# Mutations in a minibinder against a YhcH/YjgK/YiaL family protein

The target is a YhcH/YjgK/YiaL family protein from Bacteroidia.

Target sequence: MKNMIIDTLENASRYYMLHPSMEQAFDFLENVTAEDFPEGKTELIGEHLFGNGMVRDTKGFEDSIWESHEKYLDIHYLAEGEEKIFFAAEEDMKEVTPYDAEKDISVFEGSGHEVFVPEGGFVIFFPGEIHKALVHGEKPNKVKKMVIKLGGSKAFSEKKSRHRRLFF

Starting binder: SNLTFEEQLKQFLAEKRGLTDKELKAFFAVGGVIPAVRGDSIVLQAKSFTDEEVEYFKENFPDHDVTYKGNQIIIKKK

A model of the two together, with the target as the first chain:
Amino acid sequence: MKNMIIDTLENASRYYMLHPSMEQAFDFLENVTAEDFPEGKTELIGEHLFGNGMVRDTKGFEDSIWESHEKYLDIHYLAEGEEKIFFAAEEDMKEVTPYDAEKDISVFEGSGHEVFVPEGGFVIFFPGEIHKALVHGEKPNKVKKMVIKLGGSKAFSEKKSRHRRLFF
Amino acid sequence: SNLTFEEQLKQFLAEKRGLTDKELKAFFAVGGVIPAVRGDSIVLQAKSFTDEEVEYFKENFPDHDVTYKGNQIIIKKK
């Protein structure tokens, strides 16, 4: 099944129930600016809740990879610039590189669907969802992009274990 | 029972930076601010901080260099 969530920060509260730390992740993003952009790693709760800030030029479709991650729910947020992100269902993909637990990555080849993410927009990817990011439109452009990683916390793990129907 | 977000954050900061209970409580005395770790520093981020808030953190972290730049207060062990 192909899915993903795209929205803007004014609607963040719609998604708070998706993870125990989701509200705190969006509170952090509310204070991320292009002017004082926090490039590099920012840890809120160590490896259970952190952000990777990056300043990059978007790239051509062929220069980006199809990938998935298993350990984290991702929020991809654009403080500056815009990007195309593609998403795909597992049945439309062939795994090229088996899961690398050290890097938390699987790599794929195949086809999928384009989504345009504007400045100030975000997308949410659940663990295992296949995506291809940082693709330019007509020409390469600079982005200031924050990727928040929401993992299994002690409280999240206990909640997931109790409810069994939660996404992680 | 389960730890709240604030309790988990305090535990993380205590482990990662060796902060005292007084220092840990200081972060939560100023509303709307969540401390985070960047490299060897603790960073507080908001749209702005008042001079009183900046001085408050300087007073509560005497063993740290506390600077205010942009929309951030940066707290680094001396």
């Amino acid at each position: 099944m192909k899915n993903m969530i795209i929205d803007t920060l004014e609607n963040a509260s719609r998604y708070y129930m998706l993870h125990p730390s989701m509200e705190q992740a969006f509170d952090f993003l509310e204070n991320v600016t292009a002017e004082d952009f926090p490039e590099g790693k920012t840890e809120l709760i160590g490896e259970h809740l952190f952000g990777n800030g990056m300043v990059r030029d978007t790239k051509g479709f062929e220069d980006s990879i199809w990938e998935s991650h298993e350990k984290y729910l991702d929020i991809h947020y654009l403080a500056e610039g815009e990007e195309k992100i593609f998403f795909a269902a597992e049945e439309d993909m062939k795994e090229v590189t088996p899961y690398d637990a050290e890097k938390d990555i699987s790599v794929f080849e195949g086809s999928g669907h384009e989504v345009f993410v504007p400045e100030g927009g975000f997308v949410i990817f659940f663990p295992g969802e296949i995506h291809k990011a940082l693709v330019h439109g007509e020409k390469p452009n600079k982005v200031k992009k924050m990727v928040i990683k929401l993992g299994g916390s002690k409280a999240f793990s206990e909640k997931k274990s109790r409810h069994r129907r939660l996404f992680f | 029972s389960n730890l709240t977000f604030e309790e988990q954050l305090k535990q993380f900061l205590a482990e990662k930076r060796g902060l005292t209970d007084k220092e840990l409580k200081a972060f939560f005395a100023v509303g709307g601010v969540i401390p985070a770790v960047r490299g060897d520093s603790i960073v507080l981020q908001a749209k702005s901080f008042t001079d009183e808030e900046v001085e408050y953190f300087k007073e509560n972290f005497p063993d740290h260099d506390v600077t205010y730049k942009g929309n951030q207060i940066i707290i680094k062990k001396k």

Every structure and outcome here is computed, and none rests on a measurement.

## V37M + A46L

What do larger side chains at binder Val37, in strand 1, and Ala46, in a loop, do? The mutant comes out far behind the start in the prediction. Val37 forms a backbone-to-backbone hydrogen bond with target Glu43, and Ala46 grazes target Asn31. The mutant has no reliable placement, perhaps because either mutation crowds the interface. The start remains the working design.

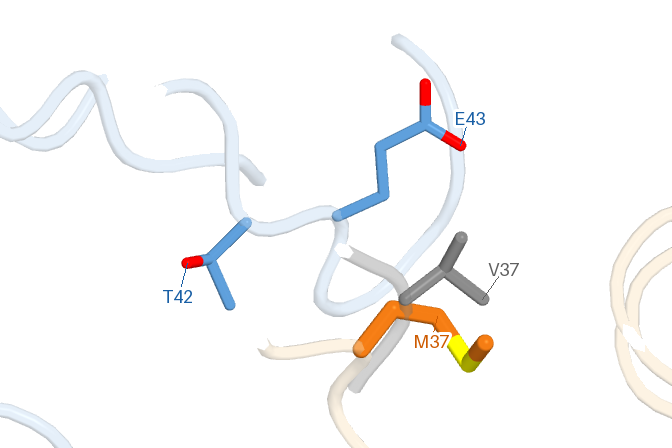
V37M near target Thr42 and Glu43, with the old side chain gray, the new one orange and target residues blue. In every panel, a dashed line is a polar contact in that particular model; some don't hold up in repeat predictions, and the text doesn't count them.

## L9Q + K16Y

How do glutamine and tyrosine fare in helix 1? Together they outperform the start in silico. Leu9 only brushes target Leu44 and Ile45, whereas Gln9 hydrogen-bonds to the Leu44 backbone and rests against Ile45. Tyr16 gives up Lys16's salt bridge to target Glu43, and binder Arg38 loses some contacts. The new hydrogen bond may outweigh these losses, though this pair cannot separate the effects. Both mutations enter the working design.

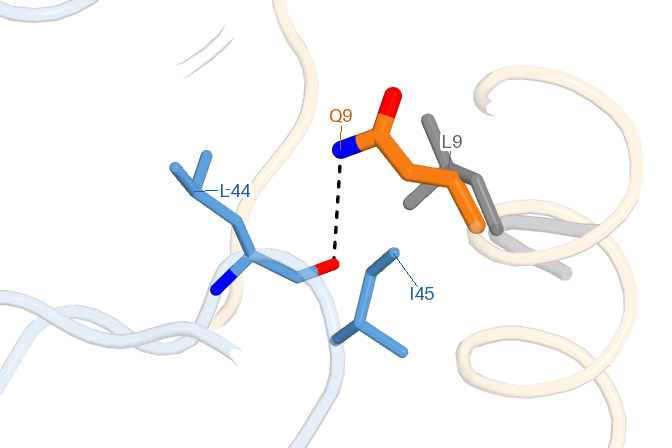
L9Q beside target Leu44 and Ile45.

## K69D

What follows from reversing the charge of binder Lys69 in strand 3? The change is computed to be strongly unfavorable. Lys69 lies just within reach of target Asp36, and the mutant yields no dependable complex. Repulsion between the two aspartates is a plausible cause, and Lys69 stays.

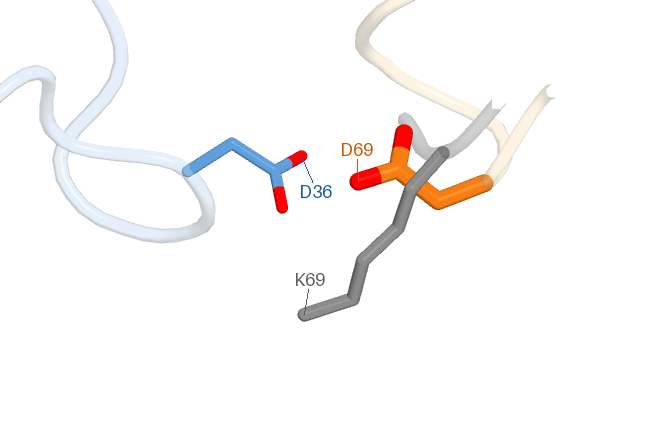
K69D, laid onto the working design's pose, near target Asp36.

## I34L

Does it matter which isomer occupies position 34 of the binder's first strand? Leucine underperforms badly in silico. Ile34 sits against target Asp27 and Phe28, while the mutant cannot be placed with confidence. Both residues are hydrophobic, so shape probably matters, along with isoleucine's preference for strands. Ile34 is retained.

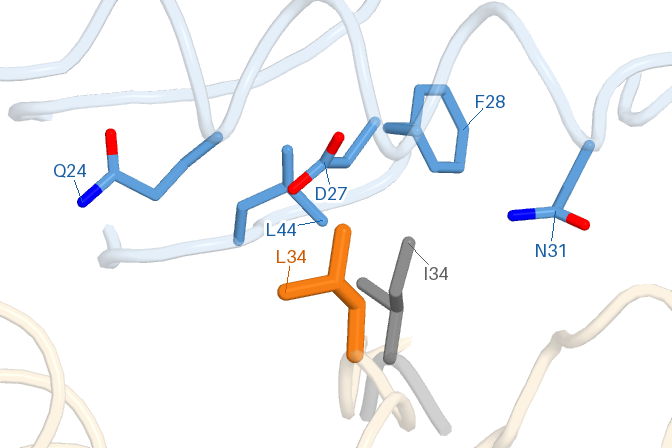
I34L among target Gln24, Asp27, Phe28, Asn31 and Leu44.

## V37I + R38Q

What if two neighbors in strand 1 change together? This mutant comes out behind in the prediction and is set aside. Ile37 keeps the backbone bond to target Glu43. Gln38 still hydrogen-bonds to target Thr42 and adds a bond to the Glu39 backbone, but lacks arginine's packing against target Pro38. That loss may count, as may the extra bulk at position 37.

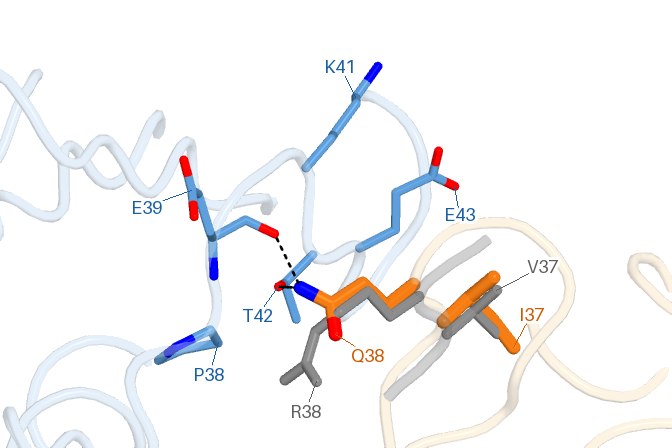
V37I + R38Q with target Pro38, Glu39, Lys41, Thr42 and Glu43.

## F12K

How does lysine compare with binder Phe12 in helix 1? It is computed to be highly unfavorable. The ring covers the target strand from Glu43 to Gly46, and no convincing binding arrangement emerges without it. A flexible, charged chain is probably a poor substitute for that broad nonpolar face. Phe12 stays.

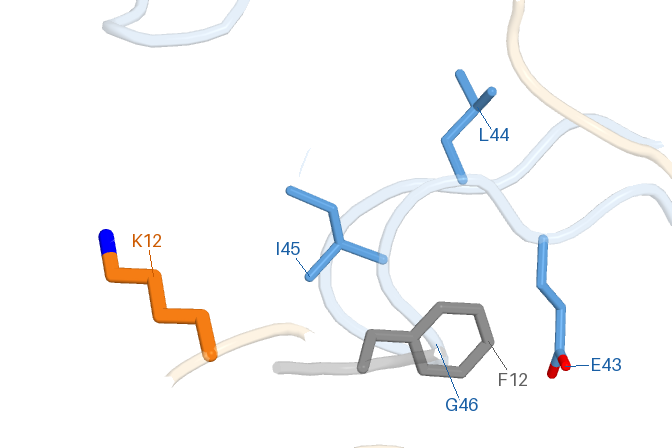
F12K, laid onto the working design's pose, beside target Glu43 through Gly46.

## I42V + Q45F

What comes of trimming one residue in strand 2 and making another aromatic? The prediction puts this mutant far ahead. Neither Ile42 nor Val42 holds a contact with the target. Gln45 touches target Phe28 and Asn31 and hydrogen-bonds to the latter's backbone, while Phe45 nestles against target Phe28, Pro38 and Thr42.

Binder Arg38 also gains bonds to the backbones of target Pro38 and Glu39 and packing against Thr42, although binder Ala36 eases away from target Leu44. The ring plausibly fills a nonpolar patch, but an internal effect of Val42 cannot be excluded. Both mutations are carried forward.

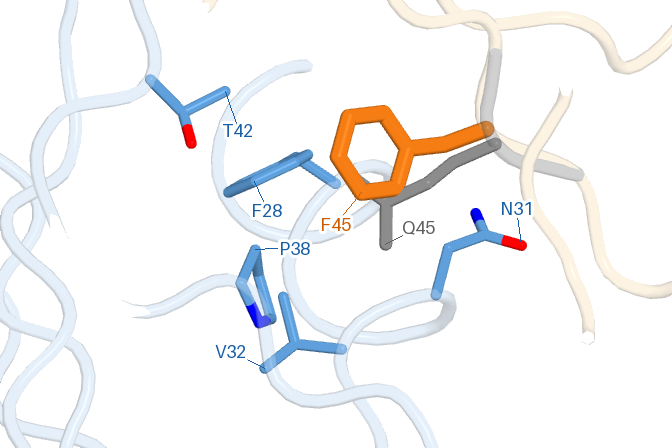
Q45F with target Phe28, Asn31, Val32, Pro38 and Thr42.

## Q9V + G70R

What is the effect of valine in helix 1 paired with arginine in a loop? The pair underperforms in silico and is dropped. Arg70 forms a salt bridge with target Asp36, which glycine hardly reaches, and binder Lys47 gains a bond to the backbone of target Glu30. Val9, however, loses glutamine's hydrogen bond to target Leu44 and most of its contact with Ile45. Those losses may exceed the gains, or the loop may need glycine's flexibility.

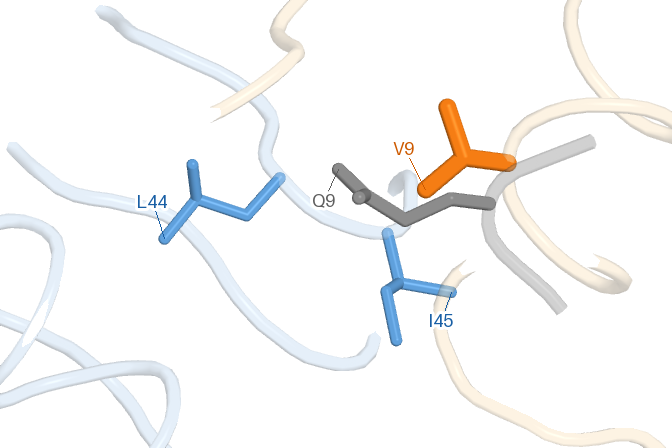
Q9V beside target Leu44 and Ile45.

## I34V + V37I

What happens when isoleucine and valine trade places in strand 1? The swap is computed to be unfavorable and is not kept. The shorter Val34 still meets target Phe28 but no longer Asp27. Ile37 preserves the backbone bond to target Glu43, and binder Lys47 again gains its bond to target Glu30. Thinner packing could explain the result, though V37I is not tested alone.

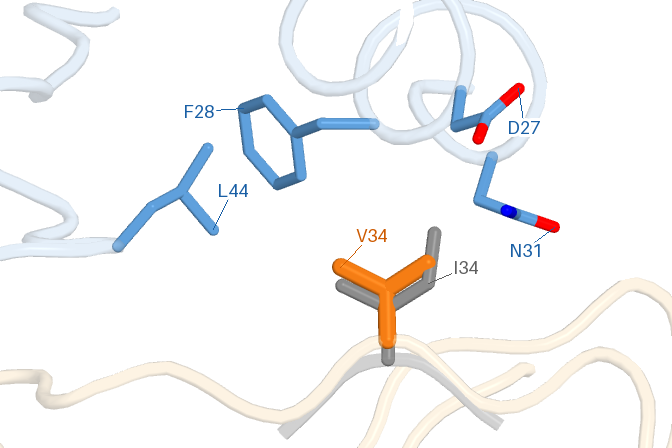
I34V with target Asp27, Phe28, Asn31 and Leu44.

## L3I

Does an isomer swap near the binder's N-terminus make a difference? The two designs come out about level in the prediction. Loop residue Leu3 only skims target Phe167, and Ile3 makes no lasting contact, so little seems to be at stake. The working design keeps Leu3.

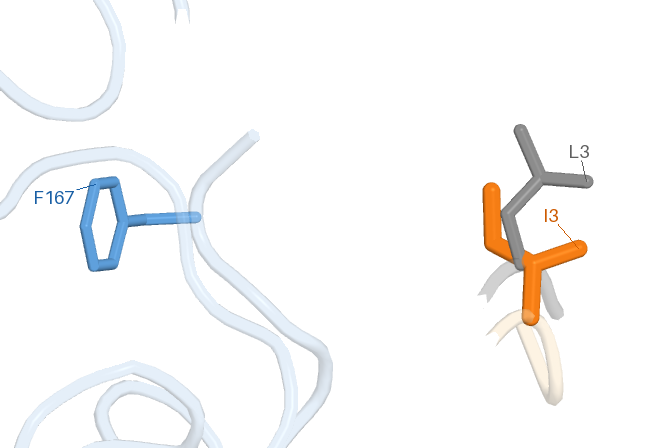
L3I near target Phe167.

## F12I + K47H

How does the binder respond to isoleucine in helix 1 and histidine in a loop? It underperforms by a wide margin in silico, and neither mutation is kept. Of the target stretch that Phe12 covers, Ile12 holds only Ile45. His47 loses lysine's salt bridge to target Glu30 and the bond from its own backbone to target Asn31. Reduced coverage and lost charge pairing could both contribute.

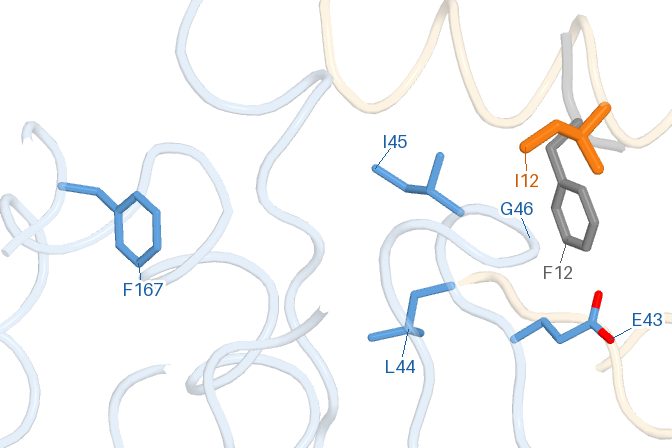
F12I with target Glu43 through Gly46 and Phe167.

## F5N + E15M

What if helix 1 becomes more polar at position 5 and less polar at 15? The combination is computed to be very unfavorable. Phe5 lies against target Gln24, Ile45 and Leu49, but Asn5 finds no steady partner. Position 15 exchanges target His163 for Leu44, while binder Gln9 loses its bond to that leucine and Phe12 its packing there. The salt bridge from binder Lys47 to target Glu30 also disappears. Losing an aromatic anchor may loosen the helix, or methionine may displace its neighbors. Both mutations are discarded.

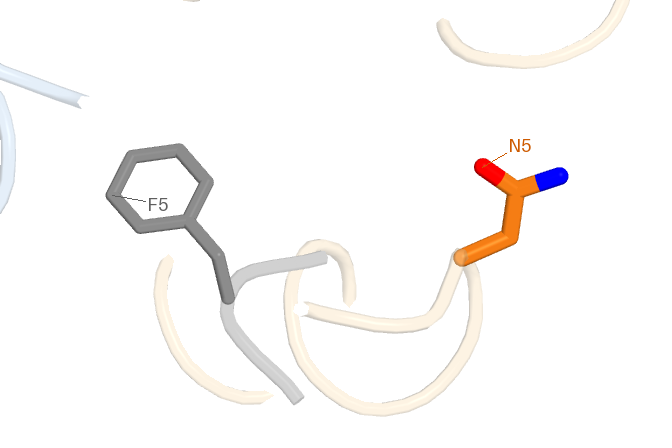
F5N, with the old binder laid onto the new pose and no target residue close enough to draw.

## E15Y

How does tyrosine alone do at binder position 15? It falls far behind in the prediction. Glu15 touches target His163, whereas Tyr15 meets target Phe156 and the binder shifts. The ring may favor a competing contact at the expense of the original fit. Glu15 remains.

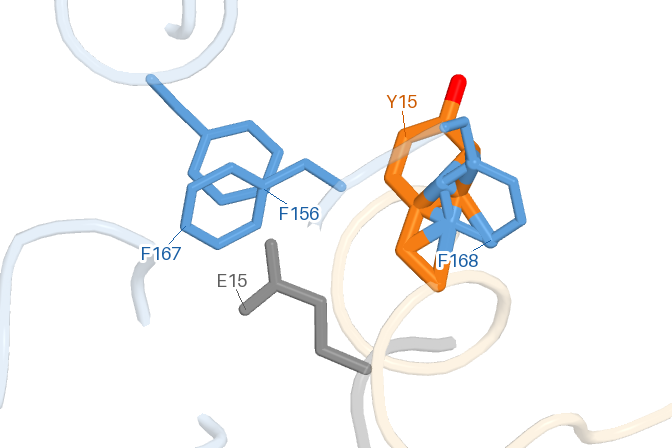
E15Y near target Phe156, Phe167 and Phe168, with the old binder laid onto the new pose.

## N71D

What does turning a binder loop amide into an acid do? The mutant underperforms severely in silico. Asn71 hydrogen-bonds to the backbone of target Asn31, but Asp71 bonds to and leans on target His113 in a different binding arrangement. Aspartate lacks asparagine's hydrogen-bond donor and may be repelled by nearby target Asp36. Asn71 is kept.

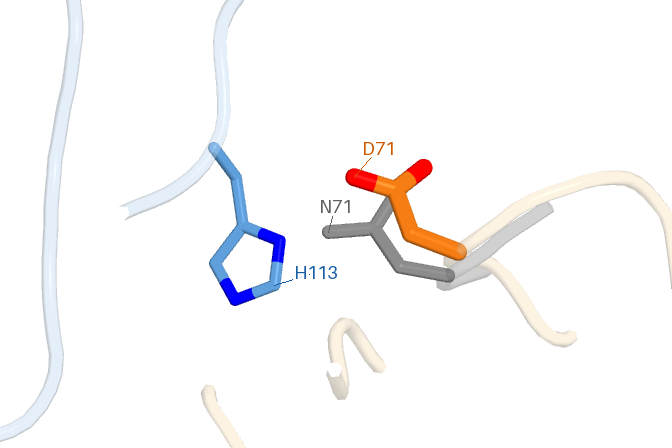
N71D beside target His113, with the old binder laid onto the new pose.

## V37E + R38K

How do glutamate and lysine fare side by side in strand 1? They come out far behind in the prediction and are dropped. Val37 pairs with the backbone of target Glu43, and Arg38 engages target Pro38, Glu39 and Thr42. The mutant has no trustworthy placement. Lysine may be unable to reproduce arginine's spread of hydrogen bonds, and Glu37 may be repelled by this acidic stretch.

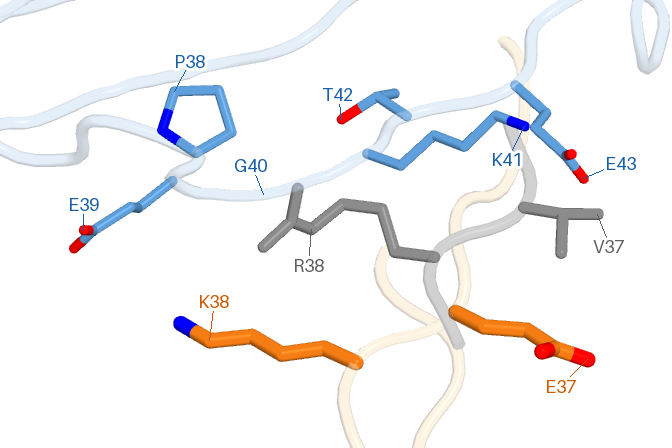
V37E + R38K, laid onto the working design's pose, along target Pro38 through Glu43.

## A36G

What is the effect of removing the methyl group of binder Ala36? It is computed to be strongly unfavorable, so alanine stays. Both residues make only glancing contact with target Thr42, Glu43 and Leu44, so the contacts do not explain the result. Glycine's flexibility might destabilize strand 1.

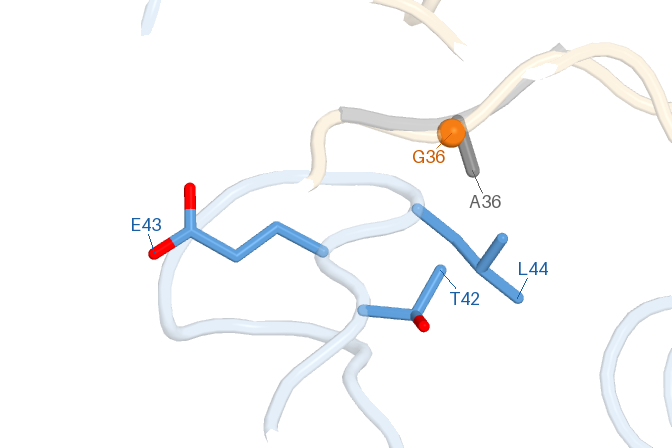
A36G beside target Thr42, Glu43 and Leu44.

## Y16K

What happens when lysine returns to position 16 in helix 1? The mutant outperforms the working design in silico and replaces it. Tyr16 has no steady partner, while Lys16 restores the salt bridge to target Glu43. Binder Lys47 also gains a bond to the backbone of target Glu30. Charge pairing is the likely benefit, which suggests that L9Q supplies the advantage of L9Q + K16Y.

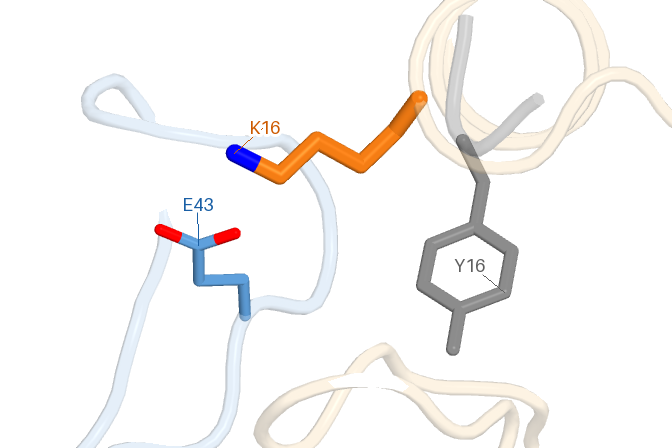
Y16K beside target Glu43.

## Q9R + K69H

Where do arginine in helix 1 and histidine in strand 3 leave the binder? It comes out behind in the prediction, and neither is adopted. Arg9 keeps contact with target Ile45 but loses the bond to the Leu44 backbone. His69 hydrogen-bonds to target Asp36, which lysine only grazes. Binder Phe5 gains target Ser21, while binder Ile34 loses target Phe28. The missing bond at position 9 may again matter, though the effects are not separated.

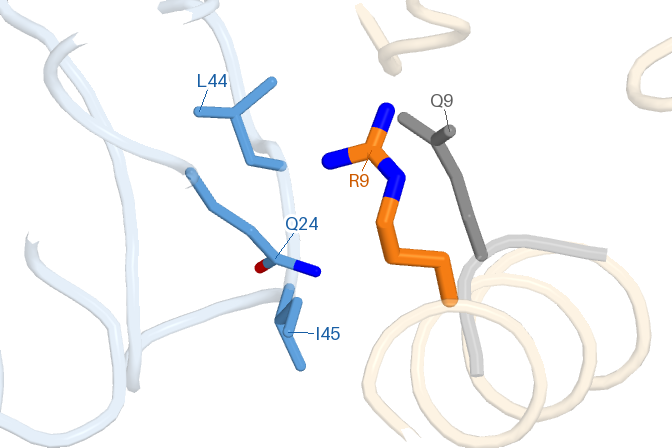
Q9R with target Gln24, Leu44 and Ile45.

## L9Q + I42V + Q45F

The best design overall carries these three mutations and comes out far ahead of the start, with a confidently predicted interface.

Final binder: SNLTFEEQQKQFLAEKRGLTDKELKAFFAVGGVIPAVRGDSVVLFAKSFTDEEVEYFKENFPDHDVTYKGNQIIIKKK

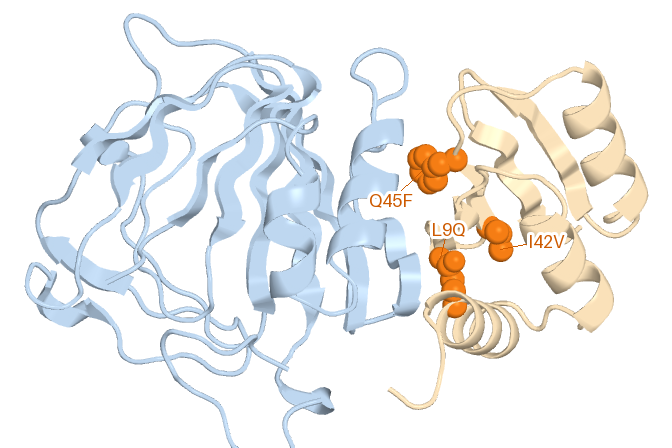
The final complex, with the target pale blue, the binder pale orange and the side chains changed by L9Q + I42V + Q45F as orange spheres.

## What this target wants from a binder

Along binder helix 1, the predictions favor aromatic Phe5 and Phe12 over the region around target Ile45, Gln9 bonding to the backbone of target Leu44, and a positive Lys16 facing target Glu43.

In the binder's strands, they favor branched Ile34 against target Asp27 and Phe28, alanine over glycine at 36, and compact Val37 where the backbones pair. Arg38 supplies hydrogen bonds around target Pro38, Glu39 and Thr42, and aromatic Phe45 spans target Phe28, Pro38 and Thr42. In the loops, they favor positive Lys47 near target Glu30 and a donor, Asn71, for the backbone of target Asn31. Support for binder positions 5, 9, 37, 38, 45 and 47 comes only from paired mutations and is less certain.

The predictions disfavor acids at binder positions 69 and 71, tyrosine at 15, loss of the Phe12 ring and reshaping of Ile34. They also caution against judging a mutant by a new hydrogen bond or salt bridge without checking what it gives up.